# Mutating a minibinder against the response regulator MprA

The target was the response regulator MprA from Calidithermus, possibly a single domain of it: MALILVVDDEASIRSFLRRTLSLYGHEVMVGETGLQAVEITAERCPDLMILDYNLPGLDGLEVLEAVARRCPSHKVLMLTGREDHEVEDRAVALGVGAFVQKPIDLNRLIALVDALLESP

The starting design was a 69-residue minibinder: SNRPHVEISLEDFMREFMTEEEQREVMAAIKRDGMAIQEDEDGNKVIIEYAIDDDGDDVVNVYLDMAGQ

Predicted complex (target, then binder):
């Protein structure tokens, strides 16, 4: 059982991921915006953050940077639309555990979550 | 079949989790069988069962069937 934060501005995707990951025995927190993600992590550091790059307000890179300062042991799986290499390079420099372009196969998403949570 | 599932809009699921080619394949399977199965090389399956919700909207019931279970 791990604590997972899902940050996505689409309600159906947040609900789907929350419910799916909860069936796998995880505790799941959700955020709609980059600011909410920063506020949530100020109170509790997740074991894994599943983070969409395209967020209203603070984008996913801004969130990643802010959370990395507060939660140095967390893992991050970043999801993006077809972004350029600059975004990926910056995410890697900020310590993202995995950077994945949407659409993502659901089986692969679950496998990545498991791998990141078991990584030292 | 007896496994828990999670409901989501058909349109949202296809857009978020499927390429355009996969969307066409899944829609053909739904039209033919009412459901589709996506399996990876390790034998893990996503089972996608078409339904209509109480408001008349197209949804899917999504079941995850990991290899060895």
């Amino acid at each position: 059982m791990a604590l997972i934060l899902v940050v996505d501005d689409e309600a159906s995707i947040r609900s789907f991921l929350r419910r799916t990951l909860s069936l796998y025995g995880h505790e799941v927190m959700v955020g709609e915006t980059g600011l909410q993600a920063v506020e949530i992590t100020a109170e509790r550091c997740p074991d894994l953050m599943i983070l969409d790059y395209n967020l209203p307000g603070l984008d996913g890179l801004e969130v990643l940077e802010a959370v990395a300062r507060r939660c140095p042991s967390h893992k991050v799986l970043m999801l993006t639309g077809r972004e350029d290499h600059e975004v990926e390079d910056r995410a890697v420099a900020l310590g993202v555990g995995a950077f994945v372009q949407k659409p993502i196969d659901l089986n692969r998403l679950i496998a990545l979550v498991d791998a990141l949570l078991e990584s030292p | 079949s007896n496994r828990p599932h999670v409901e989501i809009s058909l349109e949202d699921f296809m857009r978020e989790f499927m390429t355009e080619e996969e969307q066409r394949e899944v829609m053909a399977a739904i039209k033919r069988d009412g459901m589709a199965i996506q399996e990876d090389e390790d034998g893990n399956k996503v089972i996608i069962e078409y339904a209509i919700d109480d408001d008349g909207d197209d949804v899917v019931n999504v079941y995850l069937d990991m290899a060895g279970q």

The site was a hydrophobic surface formed by target Ile13, Phe16, Leu23, Tyr24 and Leu106, with polar Glu10, Arg19 and Asn107 and the Pro103–Ile104 loop nearby. The binder met it with several β-strands, its first helix and the loop after that helix. All structures and binding outcomes here were computed, and none was measured. Each variant was made from, and compared with, the best design so far, called the reference.

## 1. Binder Leu64

With phenylalanine in place of Leu64, the binder was predicted to bind about as strongly as before. The ring kept leucine's contacts with target Tyr24 and Leu106 and also reached Thr20. There seemed to be room for it but no clear benefit, so the starting design remained the reference.

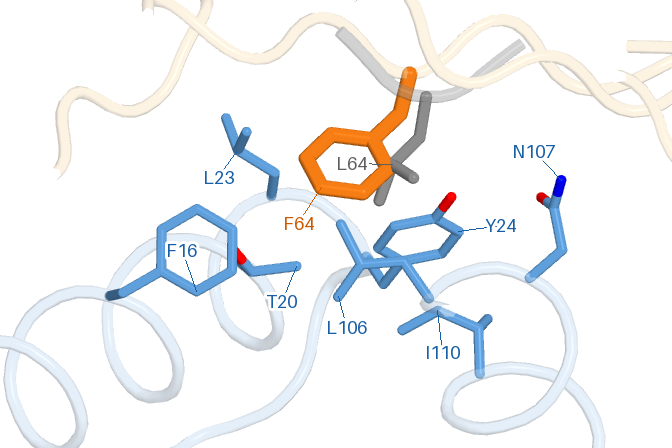
Phenylalanine (orange) in place of binder Leu64 (gray), with target residues including Thr20, Tyr24 and Leu106 in blue. Throughout, dashed lines are the polar contacts of just the one model drawn; the text follows the consensus of the predictions, so the two can differ.

## 2. Binder Ile8

In silico, affinity with glutamate in place of Ile8 declined steeply. The isoleucine had rested against target Phe16, and the variant could not be placed reliably on the target. Partly burying a carboxylate beside an aromatic ring was probably too costly.

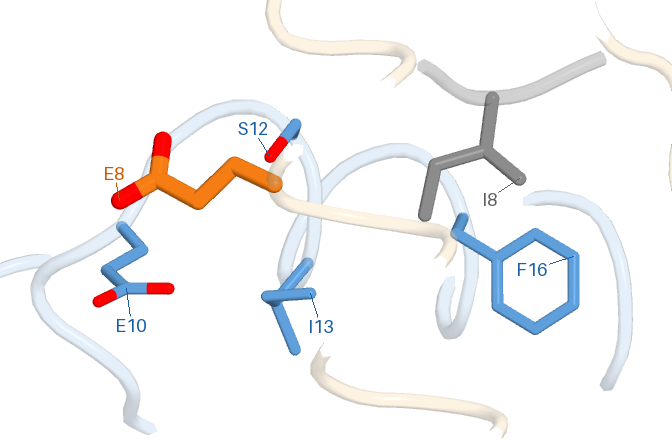
Glutamate in place of binder Ile8, overlaid on the reference pose near target Ile13 and Phe16.

## 3. Binder Glu7, Phe13 and Phe17

With tryptophan in place of both Glu7 and Phe13, and aspartate in place of Phe17, predicted binding went down sharply. No convincing complex emerged. Both phenylalanines had lain against target Phe16 and Leu106, so added bulk or charge there was a plausible cause, though the mutations could not be separated.

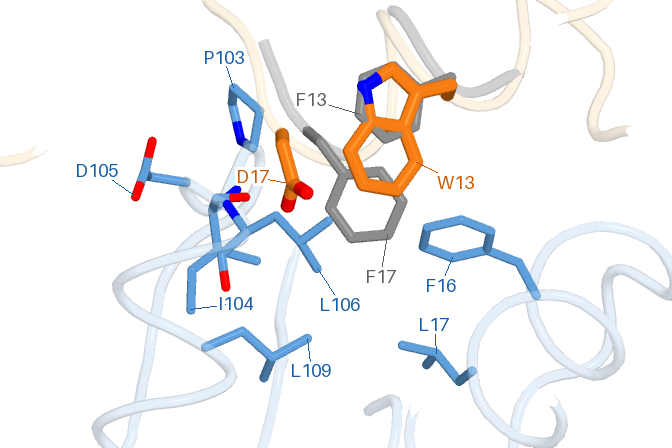
Aspartate and tryptophan in place of binder Phe17 and Phe13, overlaid on the reference pose near target Phe16 and Leu106.

## 4. Binder Thr19

Once valine stood in place of Thr19, computed affinity was higher, and this variant became the reference. Either side chain only grazed target Pro103. Elsewhere, binder Phe17 gained target Ile13, and binder Glu16 no longer sat near the like charge of target Asp8. However, binder Asp12 lost its hydrogen bond to target Ser12, and binder Phe13 left target Phe16. These mixed changes did not clearly explain the gain.

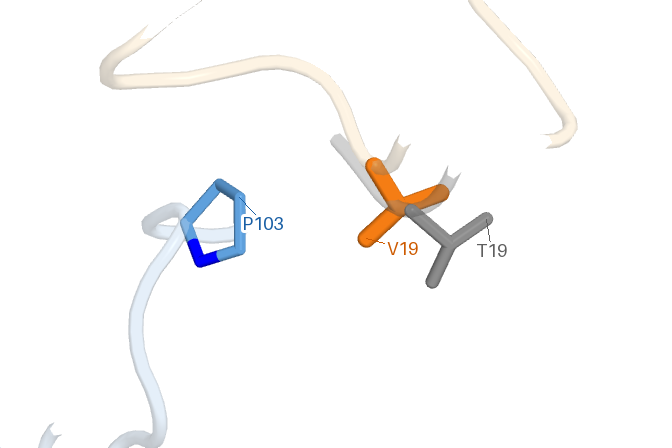
Valine in place of binder Thr19, beside target Pro103.

## 5. Binder His5, Phe13 and Phe17

Given tyrosine in place of His5, glutamine in place of Phe13 and leucine in place of Phe17, the binder was predicted to bind far more weakly. Its position on the target became uncertain. His5 had been peripheral, so I suspect the loss of two rings from around target Leu106, although that was not isolated.

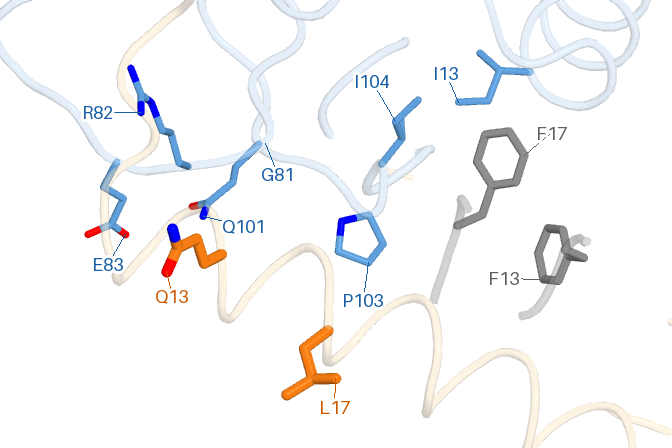
Leucine and glutamine in place of binder Phe17 and Phe13, overlaid on the reference pose with target Ile13, Pro103 and Ile104.

## 6. Binder Pro4, Glu16 and Met66

Modelled affinity declined with tryptophan in place of Pro4, tyrosine in place of Glu16 and phenylalanine in place of Met66. Tryptophan only brushed target Leu23, where proline had packed. Tyrosine removed a like-charge pairing with target Glu10 and reached Lys102, while phenylalanine kept methionine's partners. Despite some new contacts elsewhere, binder Phe17 lost target Ile104 and binder Asn44 lost its backbone hydrogen bond to target Asn107, which may have tipped the balance.

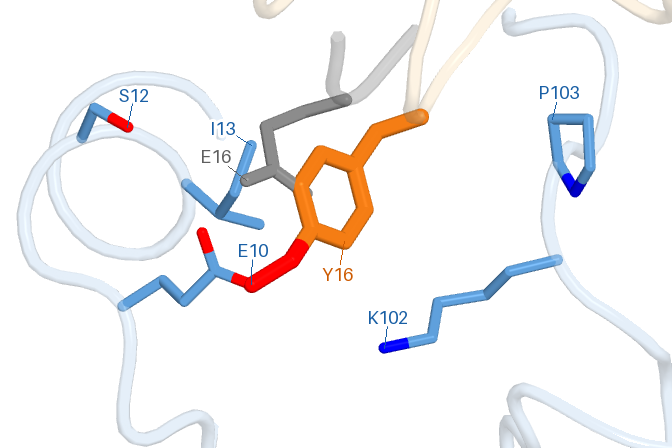
Tyrosine in place of binder Glu16, near target Glu10, Ile13 and Lys102.

## 7. Binder Glu16

With proline in place of Glu16, predicted binding went down. Proline preserved the contact with target Ile13 and the main-chain hydrogen bond to Ile104, and removed the charge beside Glu10. Binder Phe13 and Val19 even gained packing, so the contacts left the decline unexplained.

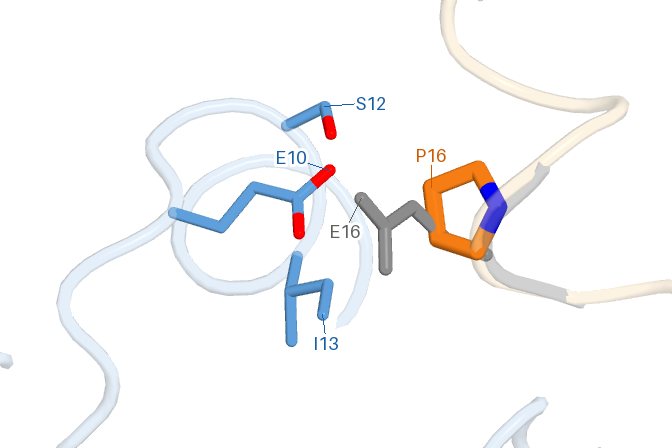
Proline in place of binder Glu16, near target Glu10, Ser12 and Ile13.

## 8. Binder Phe17

Once tyrosine was in place of Phe17, expected affinity was much lower. Phenylalanine had nestled among target Ile13, Phe16, Ile104 and Leu106, and tyrosine kept all but Ile13. The only chemical difference was a hydroxyl, suggesting a snug, nonpolar pocket with little to offer a polar group.

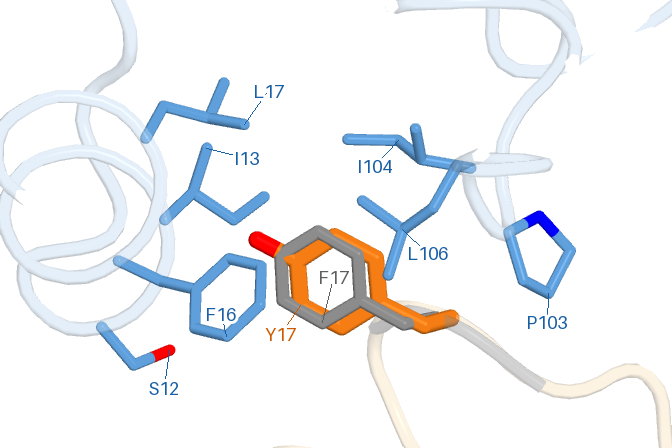
Tyrosine in place of binder Phe17, among target Ile13, Phe16, Ile104 and Leu106.

## 9. Binder Arg15, Phe17 and Met66

With glutamate in place of both Arg15 and Met66, and tyrosine in place of Phe17, the binder was modelled as binding far more weakly. No dependable pose was found. The tyrosine alone might have sufficed, but the variant also reversed the charge that had paired with target Glu10 and put an acid where methionine had met target Tyr24 and Ile110.

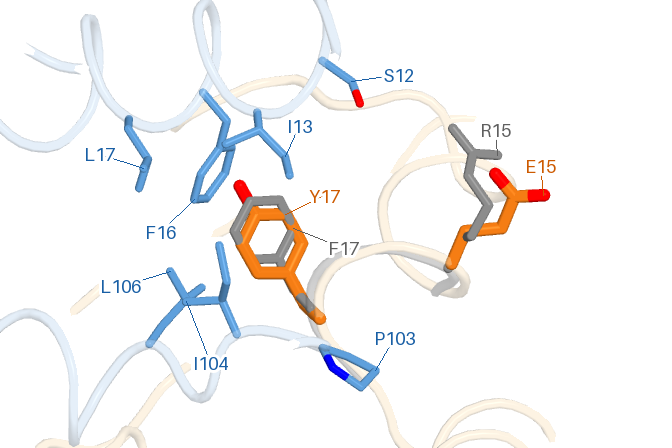
Tyrosine and glutamate in place of binder Phe17 and Arg15, overlaid on the reference pose near target Ile13, Phe16 and Ile104.

## 10. Binder Phe17, Val19 and Lys45

In silico, the variant with valine in place of Phe17, leucine in place of Val19 and glutamate in place of Lys45 fell far below the reference in affinity. Its binding mode was unresolved. Valine was probably too short to span target Ile13, Phe16, Ile104 and Leu106, though the two peripheral mutations may also have hurt.

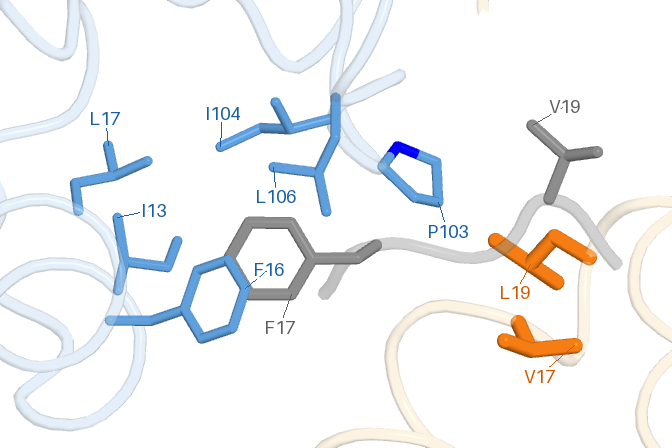
Valine and leucine in place of binder Phe17 and Val19, overlaid on the reference pose near target Phe16, Pro103 and Leu106.

## 11. Binder Glu7, Met18 and Gln38

With aspartate in place of Glu7, glutamine in place of Met18 and phenylalanine in place of Gln38, computed binding dropped heavily. There was no trustworthy complex to inspect. Glu7 had made a backbone hydrogen bond to target Arg19, while the other two had merely skimmed target Pro103 and Asn107. Those modest contacts did not account for so large a loss.

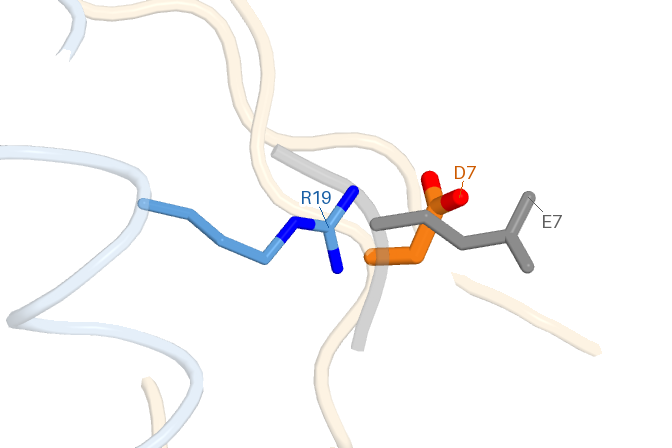
Aspartate in place of binder Glu7, overlaid on the reference pose beside target Arg19.

## 12. Binder Arg15, Phe17 and Val46

Once the sequence had serine in place of Arg15, leucine in place of Phe17 and isoleucine in place of Val46, predicted affinity was much lower. The binder shifted, the salt bridge to target Glu10 disappeared, and neither binder Leu17 nor Phe13 packed against target Leu106. Isoleucine kept that target residue and added Asn107, apparently too little to compensate.

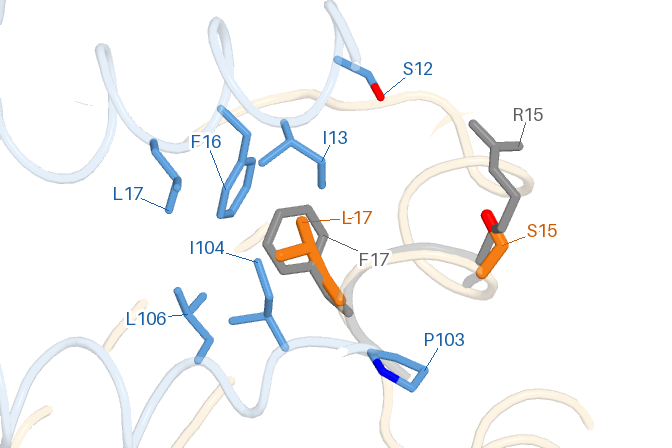
Leucine and serine in place of binder Phe17 and Arg15, with target Ile13, Phe16, Pro103 and Leu106.

## 13. Binder Lys45

Given aspartate in place of Lys45, the binder was expected to bind far more weakly. Lysine had hardly touched target Asn107, and aspartate made no consistent contact. Binder Asp40 gained a hydrogen bond to target Asn107 as binder Asn44 lost its own, and binder Val46 and Phe17 came away from target Leu106 and Ile13, respectively. Aspartate suits β-strands poorly, so the damage may have been indirect.

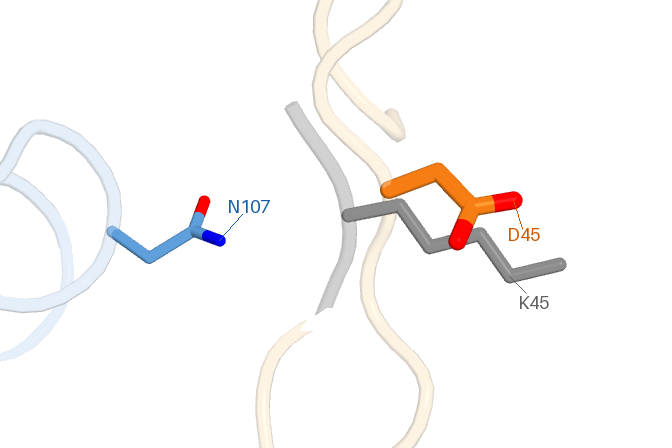
Aspartate in place of binder Lys45, with target Asn107.

## 14. Binder Val6, Glu7 and Lys45

Modelled affinity with leucine in place of Val6, glutamine in place of Glu7 and tyrosine in place of Lys45 declined greatly. The variant found no well-defined seat on the target. Valine had fitted against target Phe16, Arg19 and Thr20, where leucine may have been too long, but any of the mutations could have contributed.

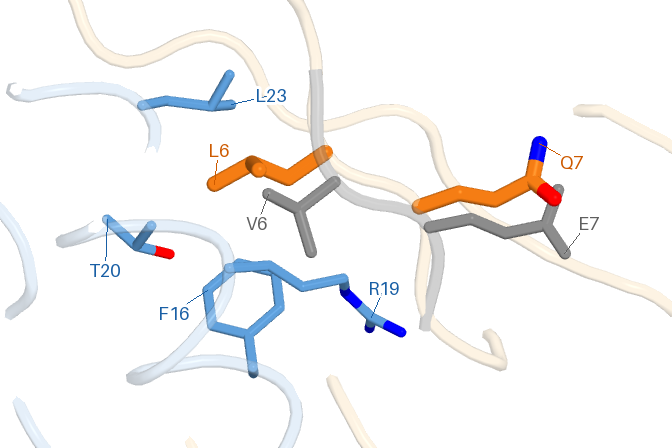
Leucine and glutamine in place of binder Val6 and Glu7, near target Phe16, Arg19 and Thr20.

## 15. Binder Glu16, Leu64 and Met66

With proline in place of Glu16, phenylalanine in place of Leu64 and arginine in place of Met66, predicted binding went up, and all three joined Val19 in a new reference. Arginine kept methionine's packing against target Tyr24 and Ile110 and added hydrogen bonds to the backbone and side chain of target Asn107. Phenylalanine extended leucine's reach to target Phe16 and Thr20, and proline again removed the charge near target Glu10. Binder Phe13 and Val19 gained packing, and binder Gln38 made a backbone hydrogen bond to target Asn107.

Alone, the proline had been unfavorable, and the phenylalanine had been neutral in the starting design. That pointed to arginine or to cooperation among the mutations, but arginine was never tested singly.

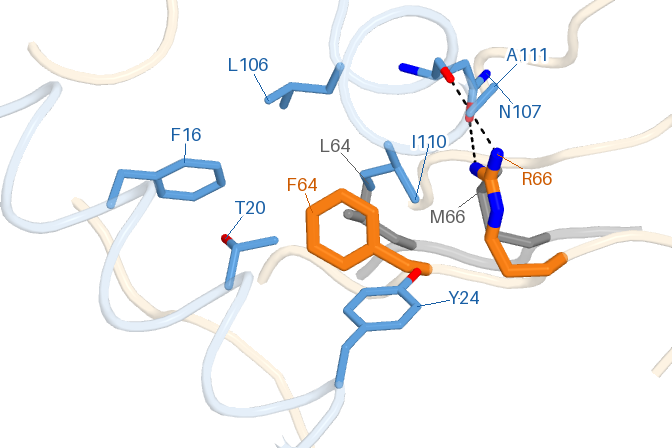
Phenylalanine and arginine in place of binder Leu64 and Met66, with target Phe16, Tyr24, Asn107 and Ile110.

## 16. Binder Met14, Val19 and Glu22

Once alanine was in place of Met14, threonine in place of Val19 and glutamine in place of Glu22, computed affinity was higher, and this variant became the reference. The restored threonine lay against target Pro103 as valine had, and the other two positions had no persistent target contact before or after. The contacts offered no explanation for the gain.

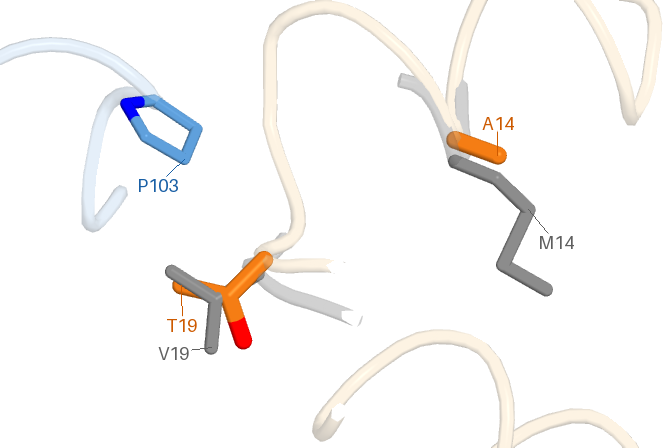
Threonine and alanine in place of binder Val19 and Met14, with target Pro103.

## What the target wants from a binder

Variant 16 was the best overall, with far stronger predicted binding than the start and a confidently modelled interface. It differed from the start by Ala14, Pro16, Gln22, Phe64 and Arg66.

Its sequence was: SNRPHVEISLEDFARPFMTEEQQREVMAAIKRDGMAIQEDEDGNKVIIEYAIDDDGDDVVNVYFDRAGQ

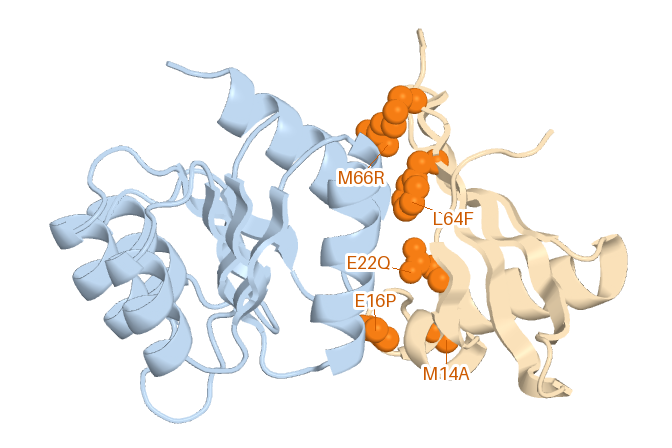
The final complex, with the target pale blue, the binder pale orange and side chains that differ from the start as orange spheres.

The predictions favored a nonpolar core around target Phe16 and Leu106. The clearest preference was for phenylalanine at binder position 17, which touched both of these as well as target Ile13 and Ile104. Around it, binder Val6, Ile8 and Val62 supplied branched aliphatic side chains and Phe13 and Phe64 supplied rings, although leucine had served about equally at 64 in the starting design.

At the rim, the favored design paired binder Arg15 with target Glu10, while binder Arg66 offered both a long stem for packing and donors for target Asn107. Backbone hydrogen bonds tied binder position 7 to target Arg19, 16 to Ile104, and 38 and 44 to Asn107. Binder position 19 accepted either threonine or valine beside target Pro103.

The predictions argued most directly against glutamate at binder position 8, tyrosine at 17 and aspartate at 45, even though the last lay almost outside the interface. Every variant that replaced binder Phe17 fared far worse, and proline at 16 was favored only in combination with Phe64 and Arg66.